Student: The target is a bacterial DUF1579 domain-containing protein, and the site mixes greasy side chains with charged ones. How can a small helical binder cover the first without stranding the second?

Target: MARAIASIAAALLLWAGPLWAQASPPEPAPEGVSQLRHVIGLWDVTTEFIGEDGSSRVLEGQYRFGWVVPDRVVSGMSTLPALNQASGILFFLRPASHEIEMVSVGADGHLWRMTGPDTGETRVTPDTPMADGSSLMLRFTRYDIGRDSFRSRMEISTDGGESWRIGNRQHFRRAEGG

Starting binder: SDEALAEFFFTMFKAGAYAVEIMDLLEDNGFDVKEFSKKLENRKLSPEDKAKLKKALEKMKKTNPKKAEFLLKQLK

Structure prediction before any mutation:
Amino acid sequence: MARAIASIAAALLLWAGPLWAQASPPEPAPEGVSQLRHVIGLWDVTTEFIGEDGSSRVLEGQYRFGWVVPDRVVSGMSTLPALNQASGILFFLRPASHEIEMVSVGADGHLWRMTGPDTGETRVTPDTPMADGSSLMLRFTRYDIGRDSFRSRMEISTDGGESWRIGNRQHFRRAEGG
Amino acid sequence: SDEALAEFFFTMFKAGAYAVEIMDLLEDNGFDVKEFSKKLENRKLSPEDKAKLKKALEKMKKTNPKKAEFLLKQLK
């Protein structure tokens, strides 16, 4: 009885040590922290929606981002008034998996989740099955990144990520007062 | 079903995947895009709205059969 109790306690202490070490996530990539820091503030955004035939429509909106947990968790919102759209956003690091993730949800409660490496500027949604058996994936890439501006494109796949077409291009310009 | 119709349009419209095509379809058939989006978000598309939309897609088959068939398949 006493030896068995002592043996169990020793085994638990050995396991507690490794478990404690595993509970400390790795440091996120500096690029991921920089991406979160960069988006903080208010942005005027011009979105060019692009149809399959190359025709386009241009709409204006805004994004706003602020810290919840410095260097780790950002909250925000986006609006697109011409379409009566508004969304809540979380944008955050996942250090244990070396990922950066954005989630977005509007009035309908449909959650959009886009994930990518915390070393890069590209995030992709999971494959979402549609009623006709095809899939829908969206891929978002930031580029031409400056202090007070950047661009983003959204690409669409309906074949499980085998091919992609452009769905929109966005131009973010930092707004005053944000 | 009508619920499936609403979910499809909401997903495709909100995701922006076919935003230009949907806005064109709506405007060409007398819908106000902003008011349609508001109705869709609140699940208040009327049977008349849905019938008008289906009729617009059937008419589209004559001028753009590939796109019309794709959109009609999503409405199932």

Tutor: We can follow changes to the binder, each made on the best design so far. All structures and outcomes here are computer predictions, with nothing measured in an assay.

Student: What comes of Phe13 to Leu, Ser37 to Asn and Phe70 to Tyr?

Tutor: The modelled interface improves, and all three carry forward. Leu13 and Asn37 preserve contacts with target Leu83, while Tyr70, in helix 5, newly reaches target Ala131 and Asp132. That added contact may help, but no change is tested alone.

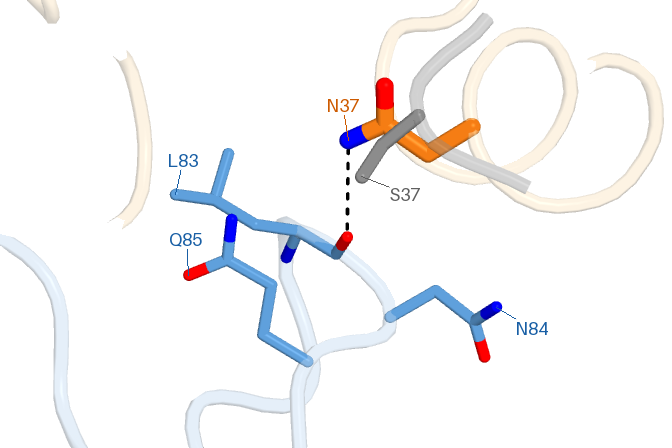
Ser37 to Asn near target Leu83, Asn84 and Gln85, with the old side chain gray, the new orange and target residues blue. These views use one predicted model apiece and draw its polar contacts as dashes; a bond that most other predictions lack is treated as absent in the text.

Student: And Ala15 to Leu, Glu27 to Leu and Lys67 to Arg?

Tutor: A large predicted loss, with no reliable binding arrangement. Ala15 originally nestles against target Trp112 and Leu138, while Glu27 and Lys67 form salt bridges to target Arg57 and Asp132. Crowding or lost charge pairing could be responsible.

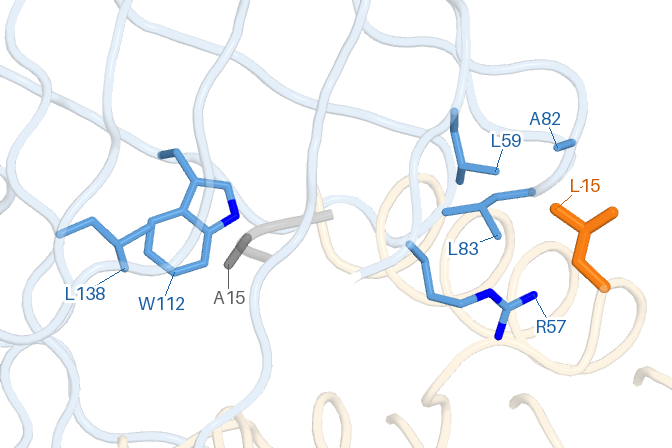
Ala15 to Leu, overlaid on the earlier pose, with target residues including Trp112 and Leu138.

Student: What about Met23 to Leu and Glu27 to Phe, in helix 2?

Tutor: Computed binding goes down sharply, and the binder sits differently. Met23's contacts with target Arg57, Leu59 and Leu83 disappear, as does Glu27's salt bridge. Neither replacement finds a lasting partner.

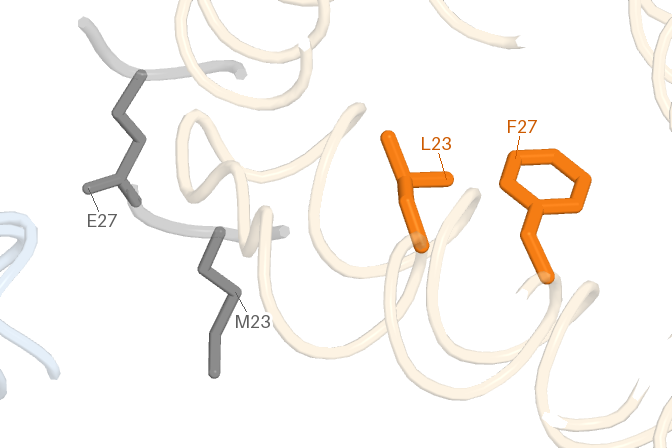
Met23 to Leu and Glu27 to Phe, with the old binder overlaid on the new pose.

Student: Does Glu35 to Lys, in helix 3, matter?

Tutor: It scores about level, and Glu35 stays. Neither side chain consistently meets the target, which probably explains why reversing the charge is tolerated.

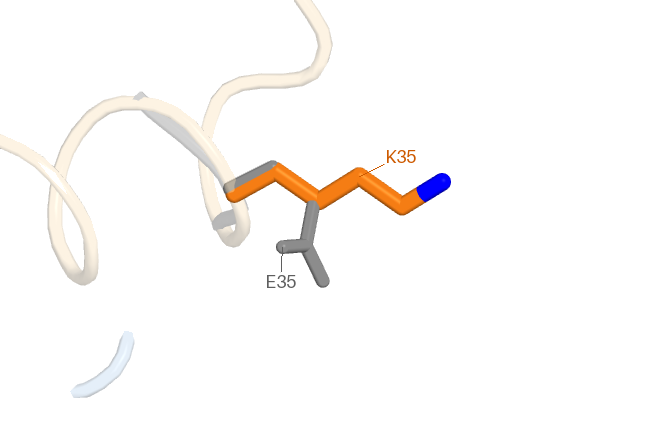
Glu35 to Lys, with no target residue close enough to draw.

Student: How about Gly16 to Pro with Lys38 to Arg?

Tutor: The modelled interface deteriorates. In the loop after helix 1, proline presses on target Phe49 and Met154, which glycine only brushes, while Arg38 loosens the contact with target Asn84. Proline's rigid ring may strain the turn, though either change could be costly.

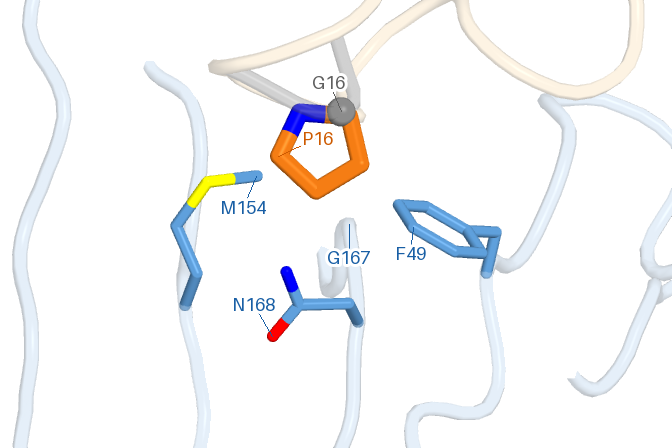
Gly16 to Pro near target Phe49, Met154, Gly167 and Asn168.

Student: Suppose we combine Phe8 to Ser, Lys14 to Met and Glu41 to Asp?

Tutor: Computed binding holds roughly steady, and none is kept. Met14 trades hydrogen bonds to target Ser87 and Ser104 for contact with target Gln85. The shorter Asp41 loses a hydrogen bond to target Asn84, and Ser8 gives up a glancing contact. Those bonds appear dispensable in this combination.

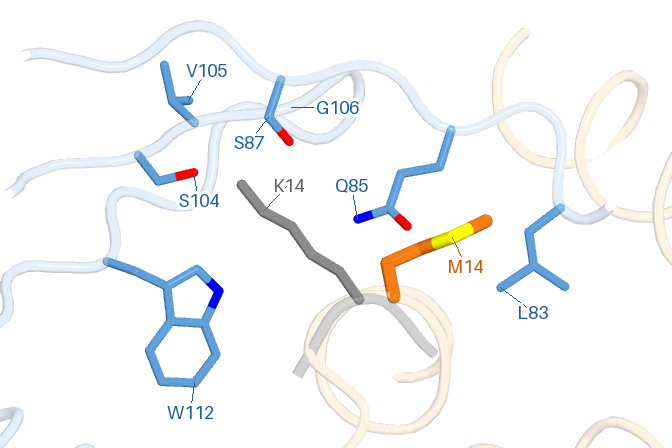
Lys14 to Met near target Gln85, Ser87, Ser104 and Trp112.

Student: What do Phe10 to Leu and Leu57 to Ile do?

Tutor: They bring a predicted gain and are both kept. Leu10 only grazes target Asp108, where phenylalanine rests against it, and binder position 57, in helix 4, stays off the interface. Binder Lys34 picks up target Pro81, but the contacts offer no clear explanation.

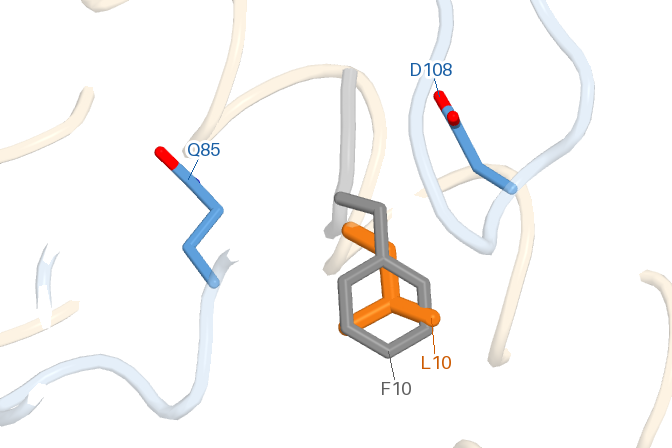
Phe10 to Leu near target Gln85 and Asp108.

Student: And Thr11 to Asn, in helix 1?

Tutor: That scores below the best design so far. Asparagine still touches target His110 but loses threonine's hydrogen bond to target Asp108. Being polar seems insufficient; the donor probably needs the right reach and angle.

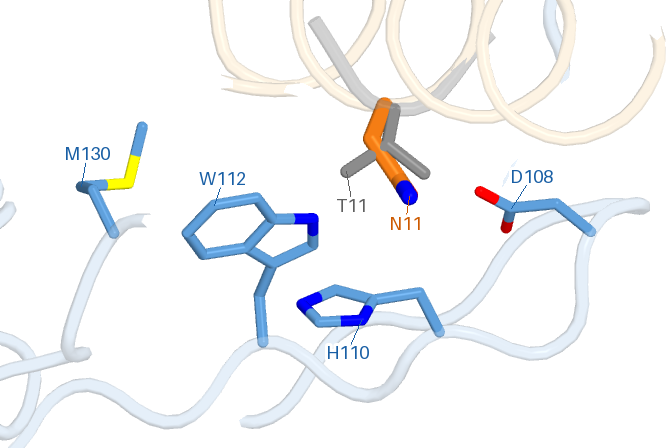
Thr11 to Asn near target Asp108, His110, Trp112 and Met130.

Student: What happens with Lys67 to Ala?

Tutor: Computed binding goes down. Alanine cannot replace the salt bridge to target Asp132, and other contacts shift, suggesting that this link helps position the binder.

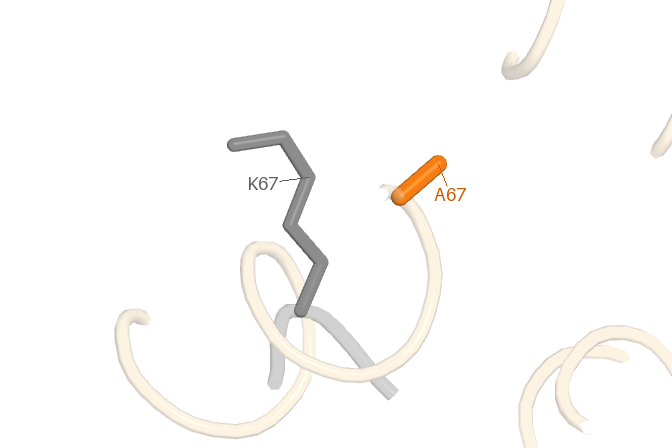
Lys67 to Ala, with the old binder overlaid on the new pose.

Student: And Lys67 to His?

Tutor: The modelled interface is about as good, so lysine stays. Histidine replaces the salt bridge with a hydrogen bond to target Asp132. Taken with alanine, this suggests that a polar partner matters more than a full positive charge.

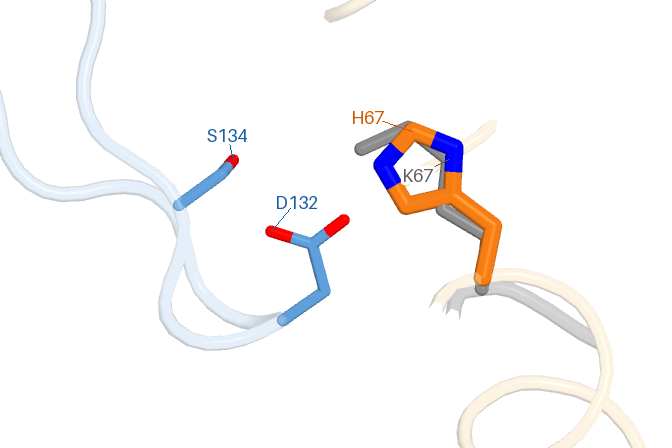
Lys67 to His near target Asp132 and Ser134.

Student: What does Glu27 to Leu do alone?

Tutor: It scores far below the best design so far. Leucine merely skims target Arg57, with no charge to pair with it, and several other contacts slip. The salt bridge looks like an anchor, and its removal could account for both earlier losses involving Glu27.

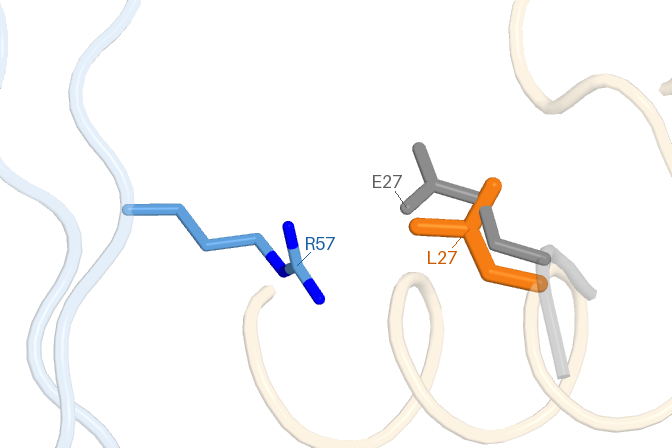
Glu27 to Leu beside target Arg57.

Student: How do Glu21 to Leu, Lys38 to Arg and Glu41 to Met fare?

Tutor: They give a predicted loss. Leu21 removes a like-charge clash with target Glu52, but also a hydrogen bond to its backbone. Met41 and Arg38 both loosen the hold on target Asn84. The lost polar contacts may together outweigh the relieved repulsion.

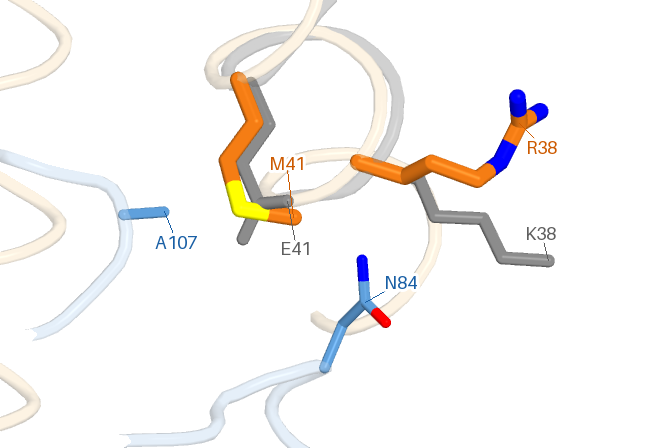
Glu41 to Met and Lys38 to Arg near target Asn84 and Ala107.

Student: What about Ala19 to Val, at the start of helix 2?

Tutor: Computed binding goes up, and valine is kept. Both residues lie against target Phe49, but valine's extra methyl groups plausibly cover the aromatic ring more fully.

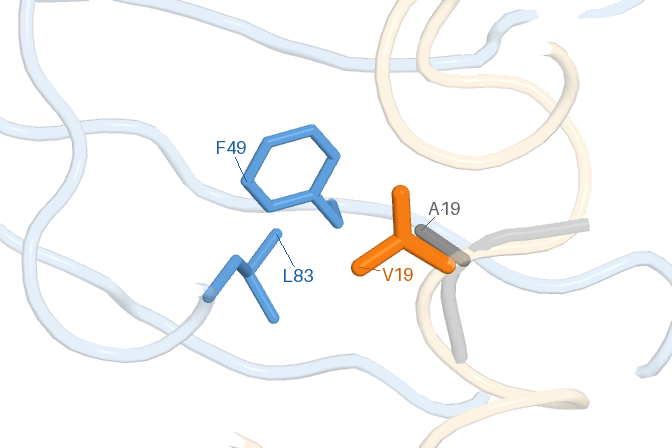
Ala19 to Val near target Phe49 and Leu83.

Student: And Gly16 to Ala, Val19 to Thr and Tyr70 to Asn?

Tutor: The modelled interface deteriorates markedly. Ala16 pushes against target Phe49 and Met154, Thr19 brings a hydroxyl to the greasy contact with Phe49, and Asn70 loses target Ala131 and Asp132. Any of these might contribute.

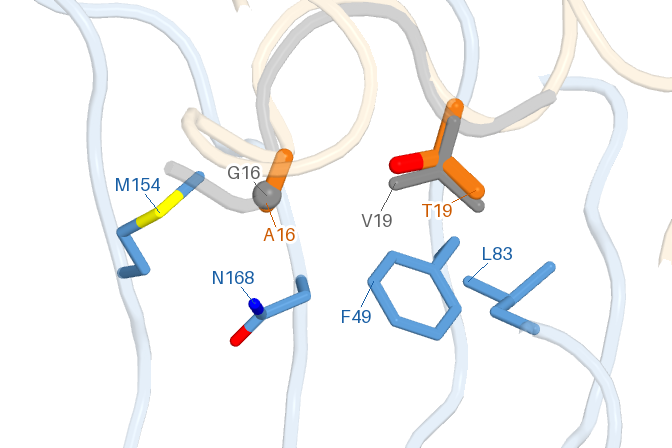
Gly16 to Ala and Val19 to Thr near target Phe49, Leu83 and Met154.

Student: What follows from Ala15 to Ser with Asn29 to Tyr?

Tutor: A predicted loss. Ser15 still meets target Trp112, and binder position 29 remains off the interface. A hydroxyl may suit that nonpolar spot poorly, though an indirect effect of Tyr29 is possible.

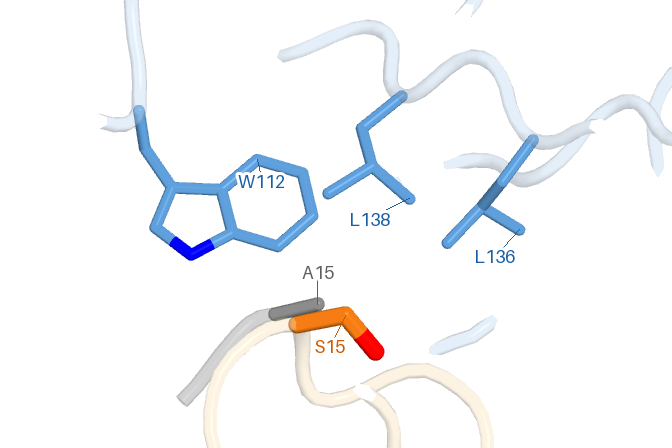
Ala15 to Ser near target Trp112, Leu136 and Leu138.

Student: How about Phe8 to Val, Met23 to Asp and Tyr70 to Val?

Tutor: Computed binding goes down steeply, and the binder's placement becomes uncertain. Asp23 would put a charge where methionine meets target Leu59 and Leu83, while both aromatic rings touching target Asp132 are gone. Their separate effects are unknown.

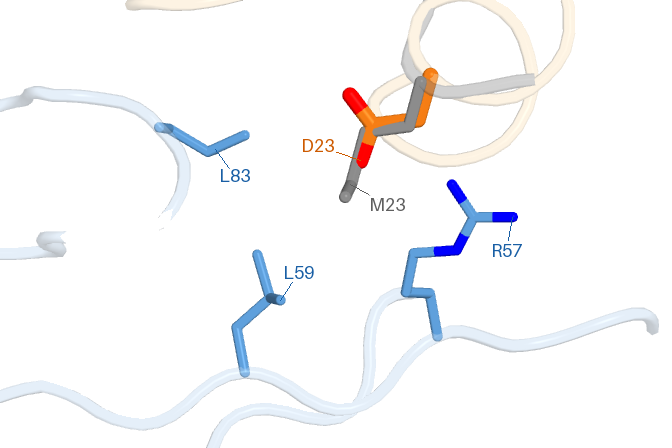
Met23 to Asp near target Arg57, Leu59 and Leu83.

Student: And Gly16 to Ala with Val33 to Ile?

Tutor: This variant scores far below the best design so far. Ile33, like valine, only brushes target Ala82 and Leu83, while Ala16 again presses on target Phe49 and Met154. Every variant replacing Gly16 loses ground, hinting that the turn needs glycine's smallness or flexibility, although each carries other changes.

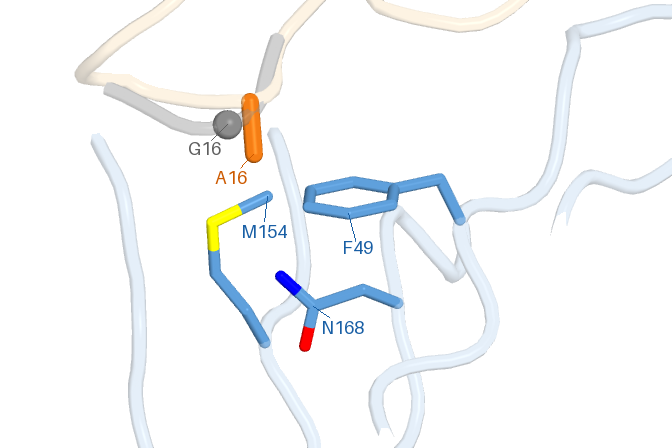
Gly16 to Ala near target Phe49, Met154 and Asn168.

Student: Which design comes out best overall?

Tutor: The one carrying Phe10 to Leu, Phe13 to Leu, Ala19 to Val, Ser37 to Asn, Leu57 to Ile and Phe70 to Tyr. It scores far above the start, with a confidently predicted interface.

Final binder: SDEALAEFFLTMLKAGAYVVEIMDLLEDNGFDVKEFNKKLENRKLSPEDKAKLKKAIEKMKKTNPKKAEYLLKQLK

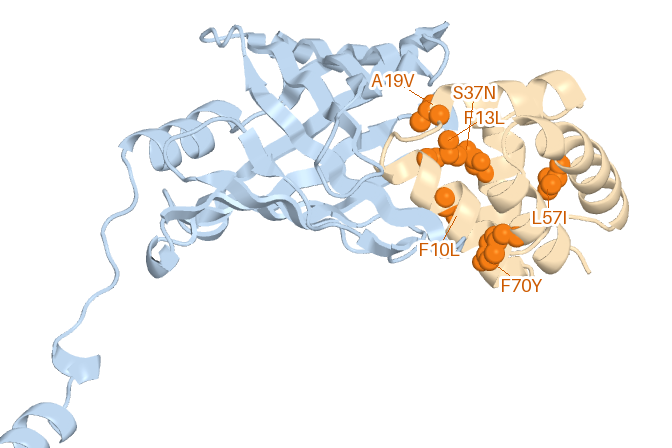
The final complex, with the target pale blue, the binder pale orange and side chains differing from the start as orange spheres.

Student: So what does this target want from a binder?

Tutor: The predictions favor nonpolar cover with well-placed polar partners. Single changes support binder Val19 against target Phe49, Glu27 paired with target Arg57, Thr11 bonded to target Asp108, and lysine or histidine at binder position 67 facing target Asp132.

Combined changes suggest, less firmly, keeping binder Met23 against target Leu59 and Leu83, a small nonpolar Ala15 against target Trp112, Gly16 in the turn, and Tyr70 over target Ala131 and Asp132. The predictions argue most clearly against leaving the target's Arg57, Asp108 or Asp132 without a partner, and more tentatively against crowding the turn or putting polar groups on the greasy patches.